Q: The surface for the binder to cover is a patch of strands and loops on a Rieske domain-containing protein from Burkholderiaceae.

The target sequence is MSDIKCTDNVKSWARVDGLSSSATAFPAVAKIGDLRVVILDTGNGLRGVELACPHMKAPMSNGIMMGQGTMVRCPKHNFIFRLSDGKGVNCVGLNLKVYEVRRDGDGVEVLV

The starting design, a 90-residue minibinder, is QYYLYFSNFEKARKILMKLLKKLSRESRRKLIEELKGIGLDKDTYIVLSESIKQKDYPVFLHLYKYLIKEGKYEKVEKIFRILISLVKEQ

Here is the predicted structure of the unmutated complex.
Amino acid sequence: MSDIKCTDNVKSWARVDGLSSSATAFPAVAKIGDLRVVILDTGNGLRGVELACPHMKAPMSNGIMMGQGTMVRCPKHNFIFRLSDGKGVNCVGLNLKVYEVRRDGDGVEVLV
Amino acid sequence: QYYLYFSNFEKARKILMKLLKKLSRESRRKLIEELKGIGLDKDTYIVLSESIKQKDYPVFLHLYKYLIKEGKYEKVEKIFRILISLVKEQ
């Protein structure tokens, strides 16, 4: 019997309790253990961002979609982040953590 | 001379806000069109364009300041000159 030691960085899909792919109004906050992820409906699929803006921890659940679903703006200080990679558009060295999200049956899953 | 005004945000901010607030609807449309031609990256252009359409001038000014911080002085000068020209033509 051998232990597999290379799974420490393996991401997996986590089902979000209490969310329905058909009934939930987005944005919605997903709780996965201690992790809080805001799930956004971009118009071209679902995307996740961390709840706390990297600047001053403002809740990104209040974020404003821009660029037809390609960017999100924190309303506190108007920092804007790309949803594809989380990179700041108008800020140096600030990045918003982003997550892949999928619909799976009636459920919603986040890659963590 | 004028380059120092364009790239000094503290001096430019009040002038920029006055110019932006004077723009007619047609001048805002013209501004969006002219910004296509000054070599902005796609994301910067999208943010500027949407801020102009929505008259969200604090966001416009934040991006202007960011361009100065990134050393994009030629682009900042072009934006400033376009604004002056559009207001004068009204």
């Amino acid at each position: 019997m051998s232990d597999i030691k290379c799974t420490d960085n393996v991401k997996s899909w986590a089902r979000v309790d209490g969310l329905s792919s058909s009934a939930t109004a987005f944005p919605a906050v997903a709780k996965i253990g201690d992790l809080r992820v805001v799930i956004l409906d971009t118009g071209n699929g679902l995307r996740g961002v961390e709840l706390a803006c990297p600047h001053m921890k403002a809740p990104m659940s209040n974020g404003i979609m821009m660029g037809q679903g390609t960017m999100v703006r924190c309303p506190k200080h108007n920092f804007i982040f790309r949803l594809s990679d989380g990179k700041g558009v108008n800020c140096v060295g600030l990045n918003l953590k982003v997550y892949e999200v999928r619909r799976d049956g009636d459920g919603v899953e986040v890659l963590v | 001379q004028y380059y120092l005004y364009f790239s000094n945000f503290e001096k430019a901010r009040k002038i920029l806000m006055k110019l932006l607030k004077k723009l007619s609807r047609e001048s805002r449309r013209k501004l969006i069109e002219e910004l296509k031609g000054i070599g902005l990256d796609k994301d910067t252009y999208i943010v500027l364009s949407e801020s102009i359409k929505q008259k969200d001038y604090p966001v416009f000014l934040h991006l202007y300041k960011y361009l100065i911080k990134e050393g994009k002085y030629e682009k900042v000068e072009k934006i400033f000159r376009i604004l002056i020209s559009l207001v004068k033509e009204q």

What does that patch offer?

A: Its strands carry the target's hydrophobic Met66, Met71 and Ile80, polar Thr70 and Asn78, and positively charged Arg73 and Arg82. Loops add Gly67, Gln68 and the stretch from Val89 to Val92. All structures and outcomes here come from computation, not experiment.

Q: Each mutant is built on the running best, for now the starting design, and all swaps are in the binder. What does Glu50Lys/His62Gln/Glu70Arg do?

A: Glu50 is in helix 4, and His62 and Glu70 are in helix 5. The starting design has no reliable placement on the target, so their contacts are unknown. The mutant scores below it and is also unplaced. Two acids become bases, which may be unwelcome near a patch bearing arginines.

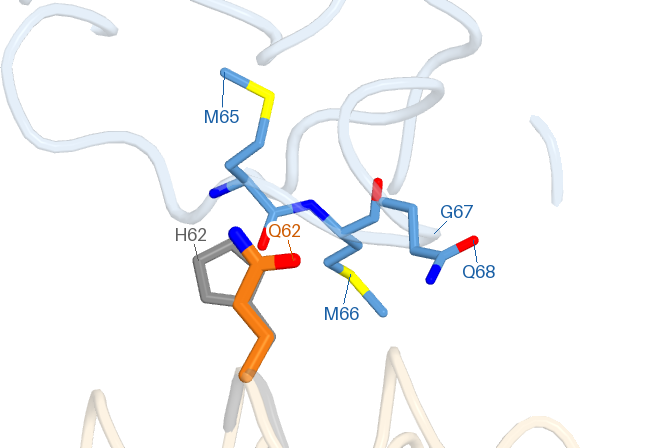
His62Gln near the target's Met66, Gly67 and Gln68, with the old binder overlaid on the new pose, the old side chain gray, the new one orange and target residues blue. In every panel, a dashed line is a polar contact in that particular model; only those that persist from model to model count as bonds in the text.

Q: How about Val47Ala/Glu50Leu/Tyr66Leu?

A: Val47 is in helix 4 and Tyr66 in helix 5, again with unknown partners. Predicted binding is weaker. The binding mode stays uncertain, so contacts offer no explanation.

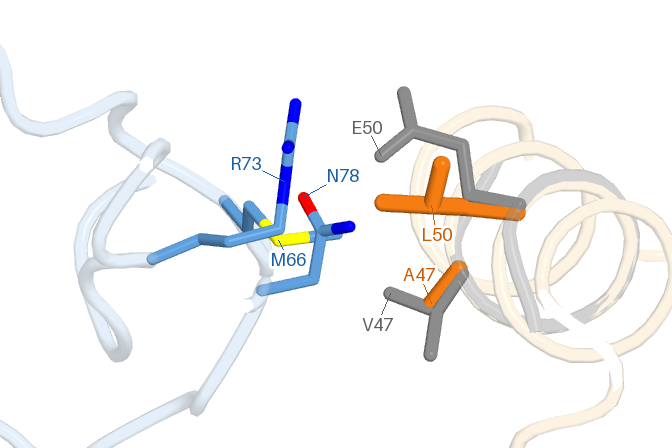
Glu50Leu and Val47Ala with the target's Met66, Arg73 and Asn78, the old binder overlaid on the new pose.

Q: And Asp43Gly/Asp56Gln/Leu63Arg?

A: These sit in helix 4, the following loop and helix 5. The combination is predicted to impair binding and yields no dependable pose. Removing two acids and adding an arginine again makes the binder more positive, a possible cause.

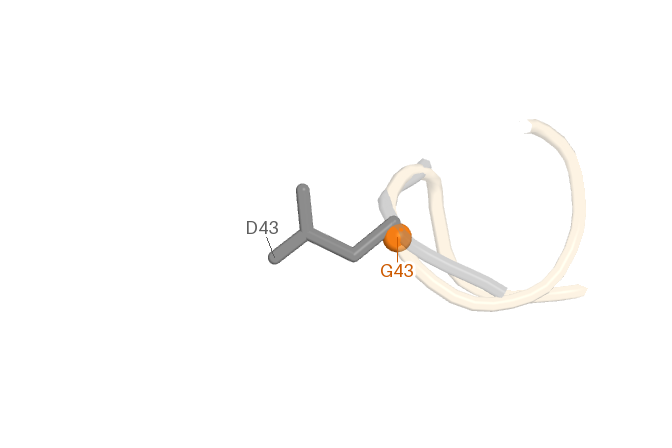
Asp43Gly, with the old binder overlaid on the new pose and no target residue close enough to draw.

Q: What happens with Val47Met/His62Thr?

A: A short branched side chain becomes long and flexible, and a ring becomes a small alcohol. Predicted affinity is lower. With neither design firmly docked, the reason is unclear.

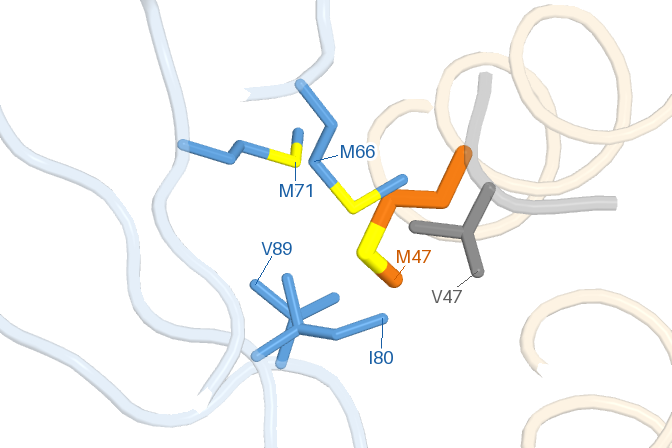
Val47Met with the target's Met66, Met71, Ile80 and Val89.

Q: What about Asp43Glu/Glu50Asp?

A: One helix 4 acid gains a methylene and the other loses one. The mutant scores below the starting design and remains unplaced. Net charge is unchanged, so reach or helix preference may matter.

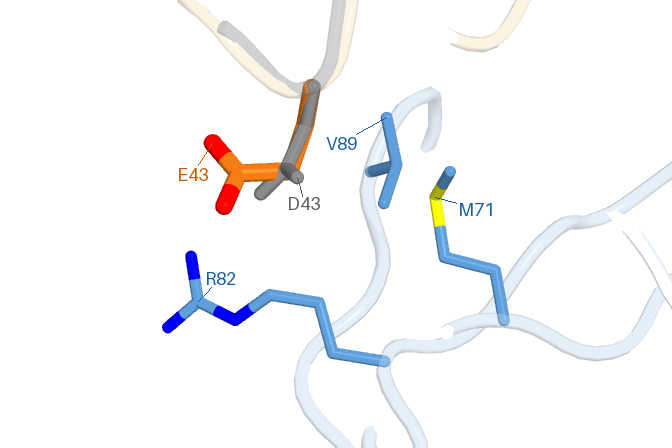
Asp43Glu with the target's Met71, Arg82 and Val89.

Q: How does Asp43Glu/Glu50Leu/His62Asn fare?

A: This lengthens the acid at 43, makes 50 hydrophobic and puts an amide at 62. Predicted binding is weaker, with no trustworthy pose. Asp43Glu recurs, but its companions prevent assigning blame.

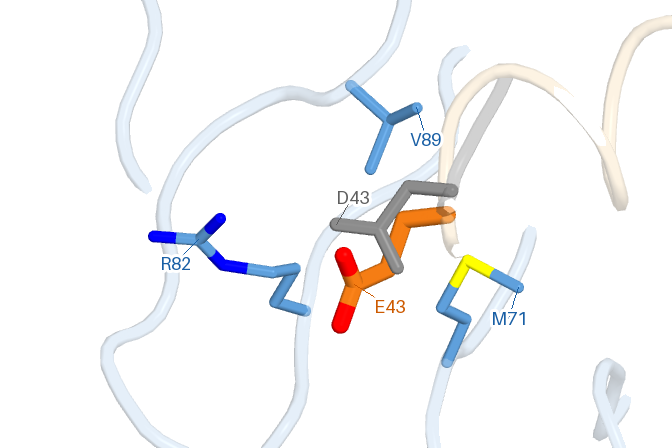
Asp43Glu beside the target's Met71, Arg82 and Val89.

Q: And Glu50Lys/His62Arg?

A: Both positions become long and basic. The pair is predicted to impair binding. The pose is still unresolved, though the result fits the idea that extra positive charge here is unhelpful.

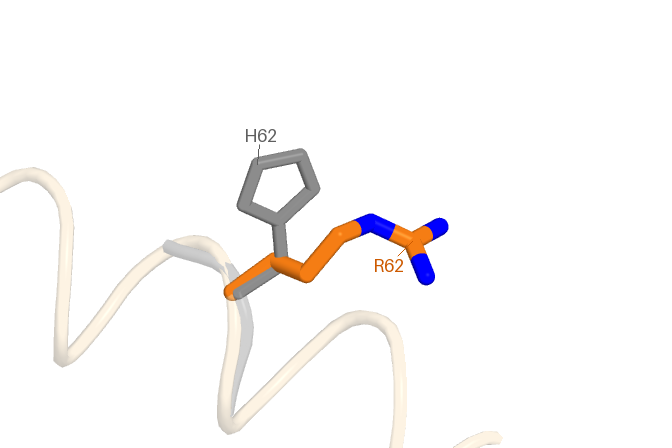
His62Arg, with the old binder overlaid on the new pose and no target residue within drawing range.

Q: What comes of Tyr66Leu/Glu70Met?

A: Helix 5 trades an aromatic ring and an acid for two aliphatic side chains. Predicted affinity is lower, and no clear binding mode emerges to explain it.

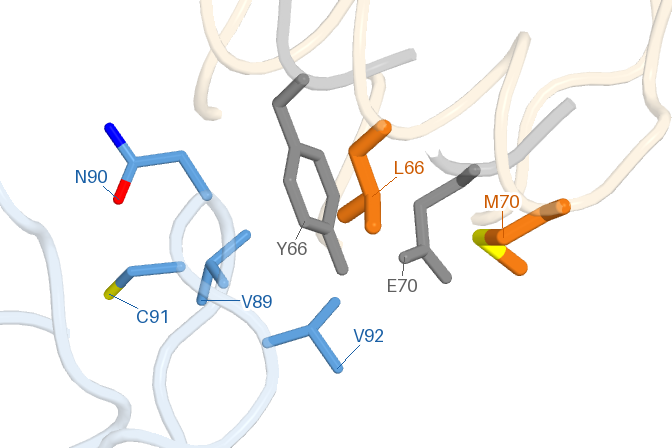
Tyr66Leu and Glu70Met with the target's Val89, Asn90, Cys91 and Val92.

Q: How about Val47Ala/Glu50Asp?

A: Both shorten side chains about a turn apart on helix 4, with no known contacts beforehand. This mutant scores above the starting design and becomes the running best. It has a defined pose: Ala47 lightly touches the target's Met66, Met71, Ile80 and Val89, and Asp50 packs against the target's Met66. Smaller side chains plausibly let the helix settle onto this hydrophobic cluster. Each swap has already appeared in a losing mutant with other partners, so neither earns the credit alone.

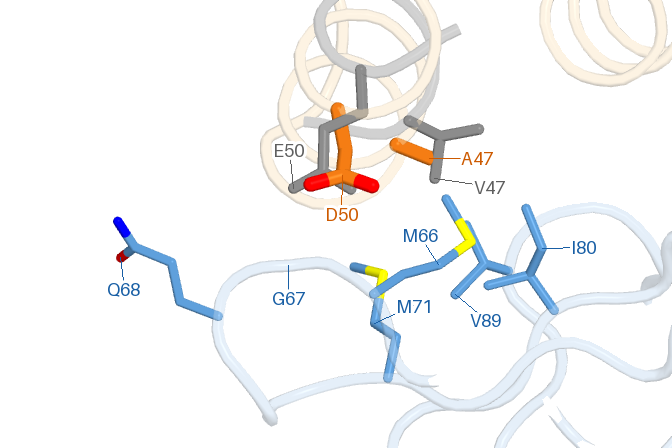
Glu50Asp and Val47Ala with the target's Met66, Gly67, Gln68, Met71, Ile80 and Val89.

Q: What does His62Ala/Tyr73His/Leu83Ala do?

A: In the running best, His62 hydrogen-bonds to the target's Asn90 and His77 backbone, and packs against its Asn78 and Phe79. The binder's Tyr73 and Leu83, in helix 6, make no lasting target contact. Predicted binding is stronger, and all three swaps are carried forward. Ala62 only grazes the target's Asn78 and Asn90, so the contacts don't explain the gain. The histidine may crowd the interface despite its hydrogen bonds, or the helix 6 swaps may act through the binder's fold.

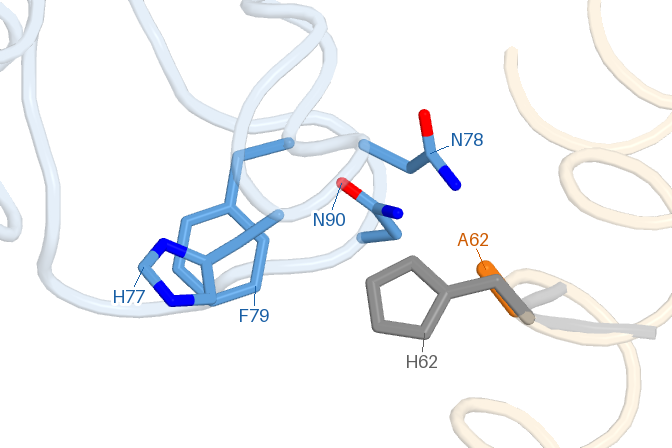
His62Ala with the target's His77, Asn78, Phe79 and Asn90.

Q: And Asp43Glu/Thr44Pro/Glu70Asp?

A: Asp43 forms a salt bridge with the target's Arg82 and packs against that residue, Met71 and Val89. Thr44 brushes the target's Val89, and Glu70 its Val92. The mutant scores far below the running best. Glu43 keeps the same partners and Pro44 packs against Val89, but Asp70 loses steady contact, and the unchanged Asp50 comes off the target's Met66. Proline lacks a backbone NH and restricts backbone shape, so it may shift helix 4, though the longer acid could do so too.

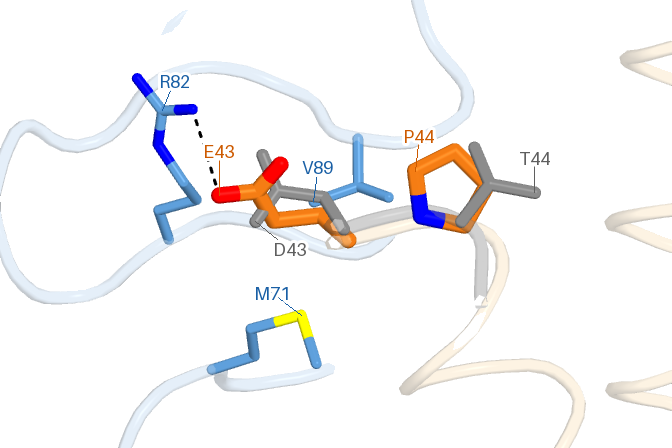
Asp43Glu and Thr44Pro with the target's Met71, Arg82 and Val89.

Q: What about Ala47Met/Tyr66His?

A: Ala47 just reaches the target's Met66, Met71 and Ile80, while the binder's Tyr66 lies against the target's Asn90 and Val92. Predicted affinity is much lower, and the pose becomes unreliable. Methionine may overfill the space at 47, and histidine offers a smaller, more polar ring for covering the target's loop. Either could be responsible.

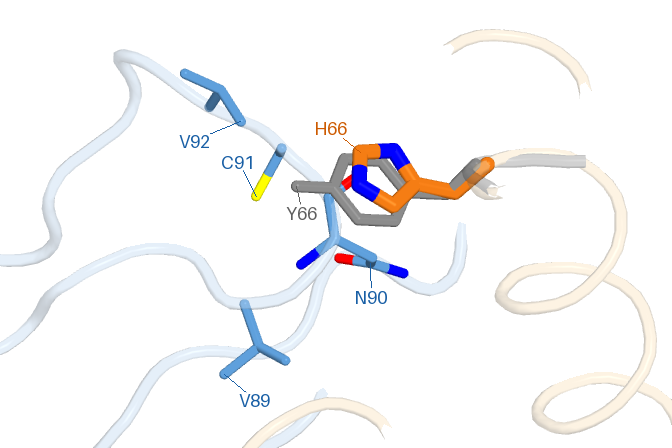
Tyr66His with the target's Val89, Asn90, Cys91 and Val92.

Q: How does Ile46Val/Asp56Ala/Tyr66Met fare?

A: Ile46, in helix 4, packs against the target's Met71. Asp56 forms a salt bridge with the target's Arg73, and Tyr66 covers its Asn90 and Val92. These swaps are predicted to impair binding greatly, leaving no credible pose. Hydrophobic reach, a charge pair and an aromatic face are all reduced or removed at once, so their shares cannot be separated.

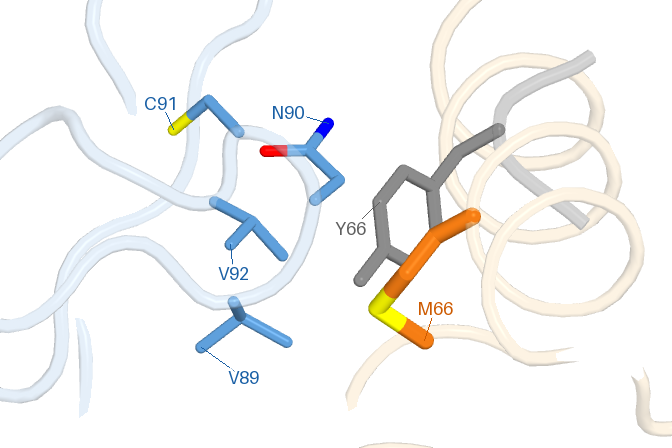
Tyr66Met with the target's Val89, Asn90, Cys91 and Val92.

Q: What happens with Asp56Val/Glu70Asp?

A: Asp56 pairs with the target's Arg73, whereas Glu70 has only a glancing contact with its Val92. Predicted binding is far weaker, and the binder loses its defined placement. Valine cannot form a salt bridge, making it the natural suspect. However, Glu70Asp is also in the mutant containing Thr44Pro, so it cannot be cleared.

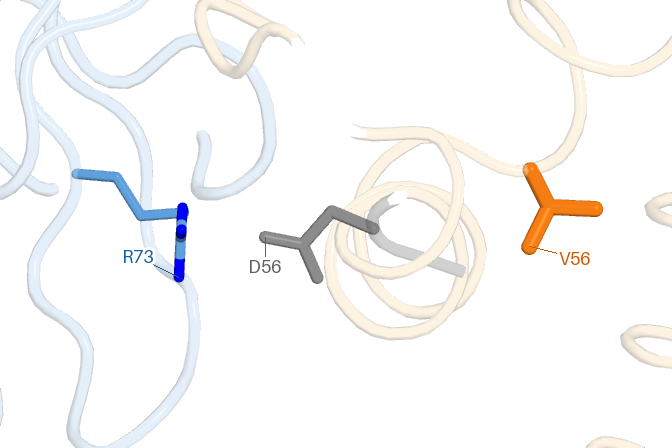
Asp56Val with the target's Arg73, the mutant overlaid on the earlier design's pose.

Q: And Lys53Gln/Gln54Asn/Pro58Ala?

A: Lys53 and Gln54, in helix 4, have no persistent target contact, and Pro58, in helix 5, grazes the target's Asn78. Predicted affinity is higher, making this the running best. Gln53 and Asn54 stay clear of the target, and Ala58 keeps the same light touch. Contacts don't account for the gain, although one less positive charge or a more accommodating helix backbone might.

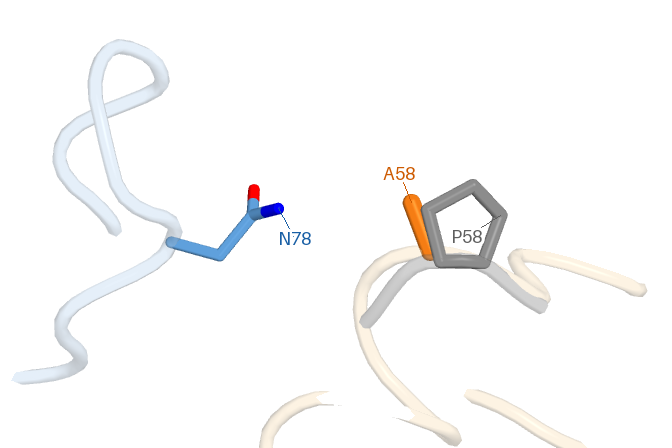
Pro58Ala with the target's Asn78.

Q: How about Asp56Ala/Ala62Val/Leu63Glu?

A: Asp56 holds the salt bridge to the target's Arg73, Ala62 skims its Asn78 and Asn90, and Leu63 packs against its Ile80 and Asn90. The mutant scores far below the running best and has no dependable pose. Besides removing the bridge, it adds branching where space may be tight and puts a charge where leucine meets a hydrophobic side chain. Any of these could be costly.

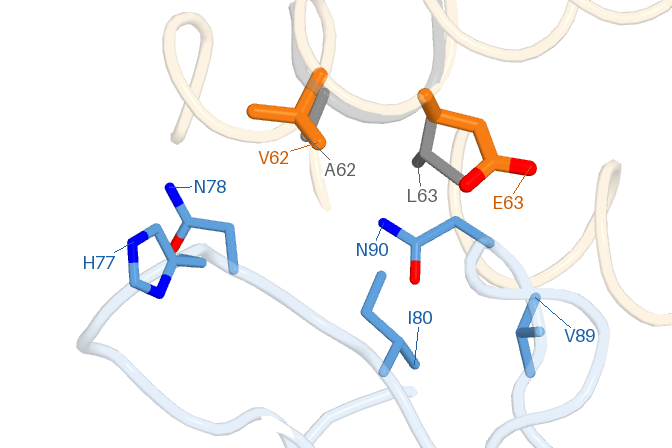
Leu63Glu and Ala62Val with the target's His77, Asn78, Ile80, Val89 and Asn90, the mutant overlaid on the earlier design's pose.

Q: What does Gly37Lys/Asp56Glu do?

A: Gly37, in helix 3, makes no steady target contact, and Asp56 pairs with the target's Arg73. The pair of swaps is predicted to improve binding and joins the running best. Glu56 retains the salt bridge, perhaps reaching it more comfortably. Lys37 stays off the target but may stabilize its helix, since lysine favors helices more than glycine does. Either could supply the gain, which also shows that an added positive charge can be tolerated away from the interface.

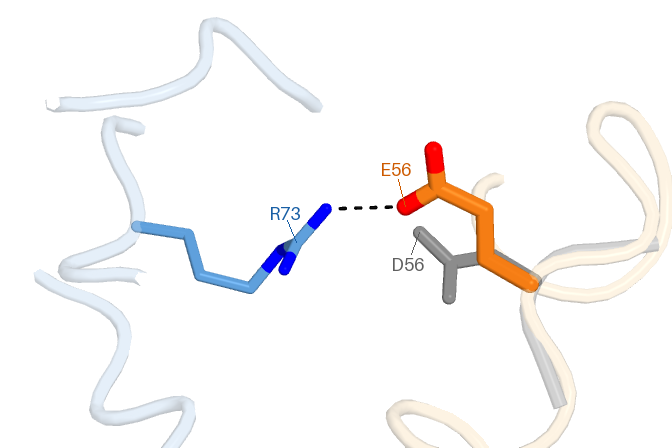
Asp56Glu with the target's Arg73.

Q: And Ser51Ala/Ala58Asp?

A: Ser51, in helix 4, has no regular target partner, and Ala58 lightly touches the target's Asn78. Predicted binding is weaker, so the running best stands. Ala51 gains no contact and Asp58 still just brushes Asn78, leaving the loss unexplained. An acid without a basic partner may pay for being partly shielded from water.

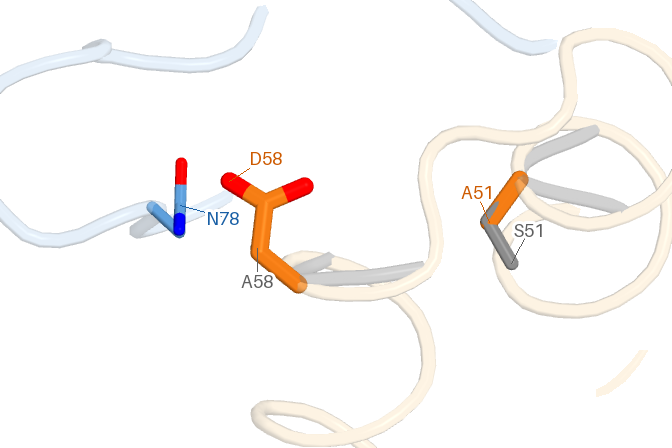
Ala58Asp and Ser51Ala with the target's Asn78.

Q: Which design is best overall?

A: The one reached with Gly37Lys/Asp56Glu, which also carries Val47Ala/Glu50Asp, His62Ala/Tyr73His/Leu83Ala and Lys53Gln/Gln54Asn/Pro58Ala. It scores far above the starting design, and its interface is predicted with confidence.

Its sequence is QYYLYFSNFEKARKILMKLLKKLSRESRRKLIEELKKIGLDKDTYIALSDSIQNKEYAVFLALYKYLIKEGKHEKVEKIFRIAISLVKEQ

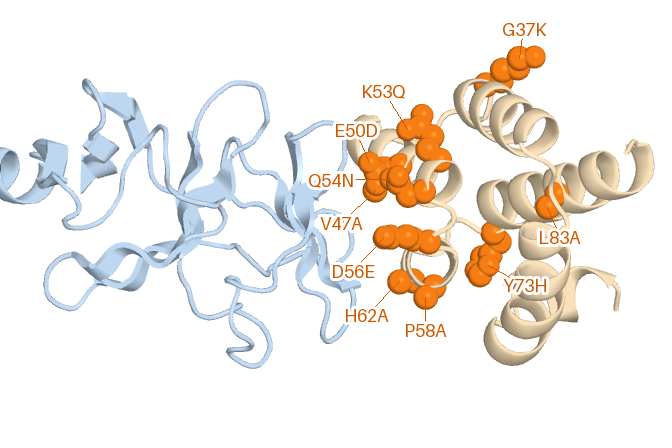
The whole final complex, with the target pale blue, the binder pale orange and side chains that differ from the start as orange spheres.

Q: So what does this target want from a binder?

A: The predictions favor hydrophobic packing flanked by acids that meet the target's arginines. The binder's Asp43 pairs with the target's Arg82 while packing against its Met71 and Val89, and the binder's Glu56 pairs with the target's Arg73. The binder's Asp50 rests on the target's Met66 and hydrogen-bonds to its Gly67 backbone. Among the binder's hydrophobic residues, Ile46 meets the target's Met71, Val59 its Arg73, Leu63 its Ile80 and Asn90, and Tyr66 its Asn90 and Val92.

On the binder, the favored pattern is a short acid at 43 and 50, either acid at 56, aliphatic side chains at 46, 59 and 63, tyrosine at 66, and alanine at 47, 58 and 62. The predictions argue against neutralizing 56, enlarging the alanines at 47 or 62, charging 63, replacing the tyrosine at 66, or combining proline at 44 with a longer acid at 43. Every mutant changes several residues, so these preferences are inferences from combinations, and actual binding remains untested.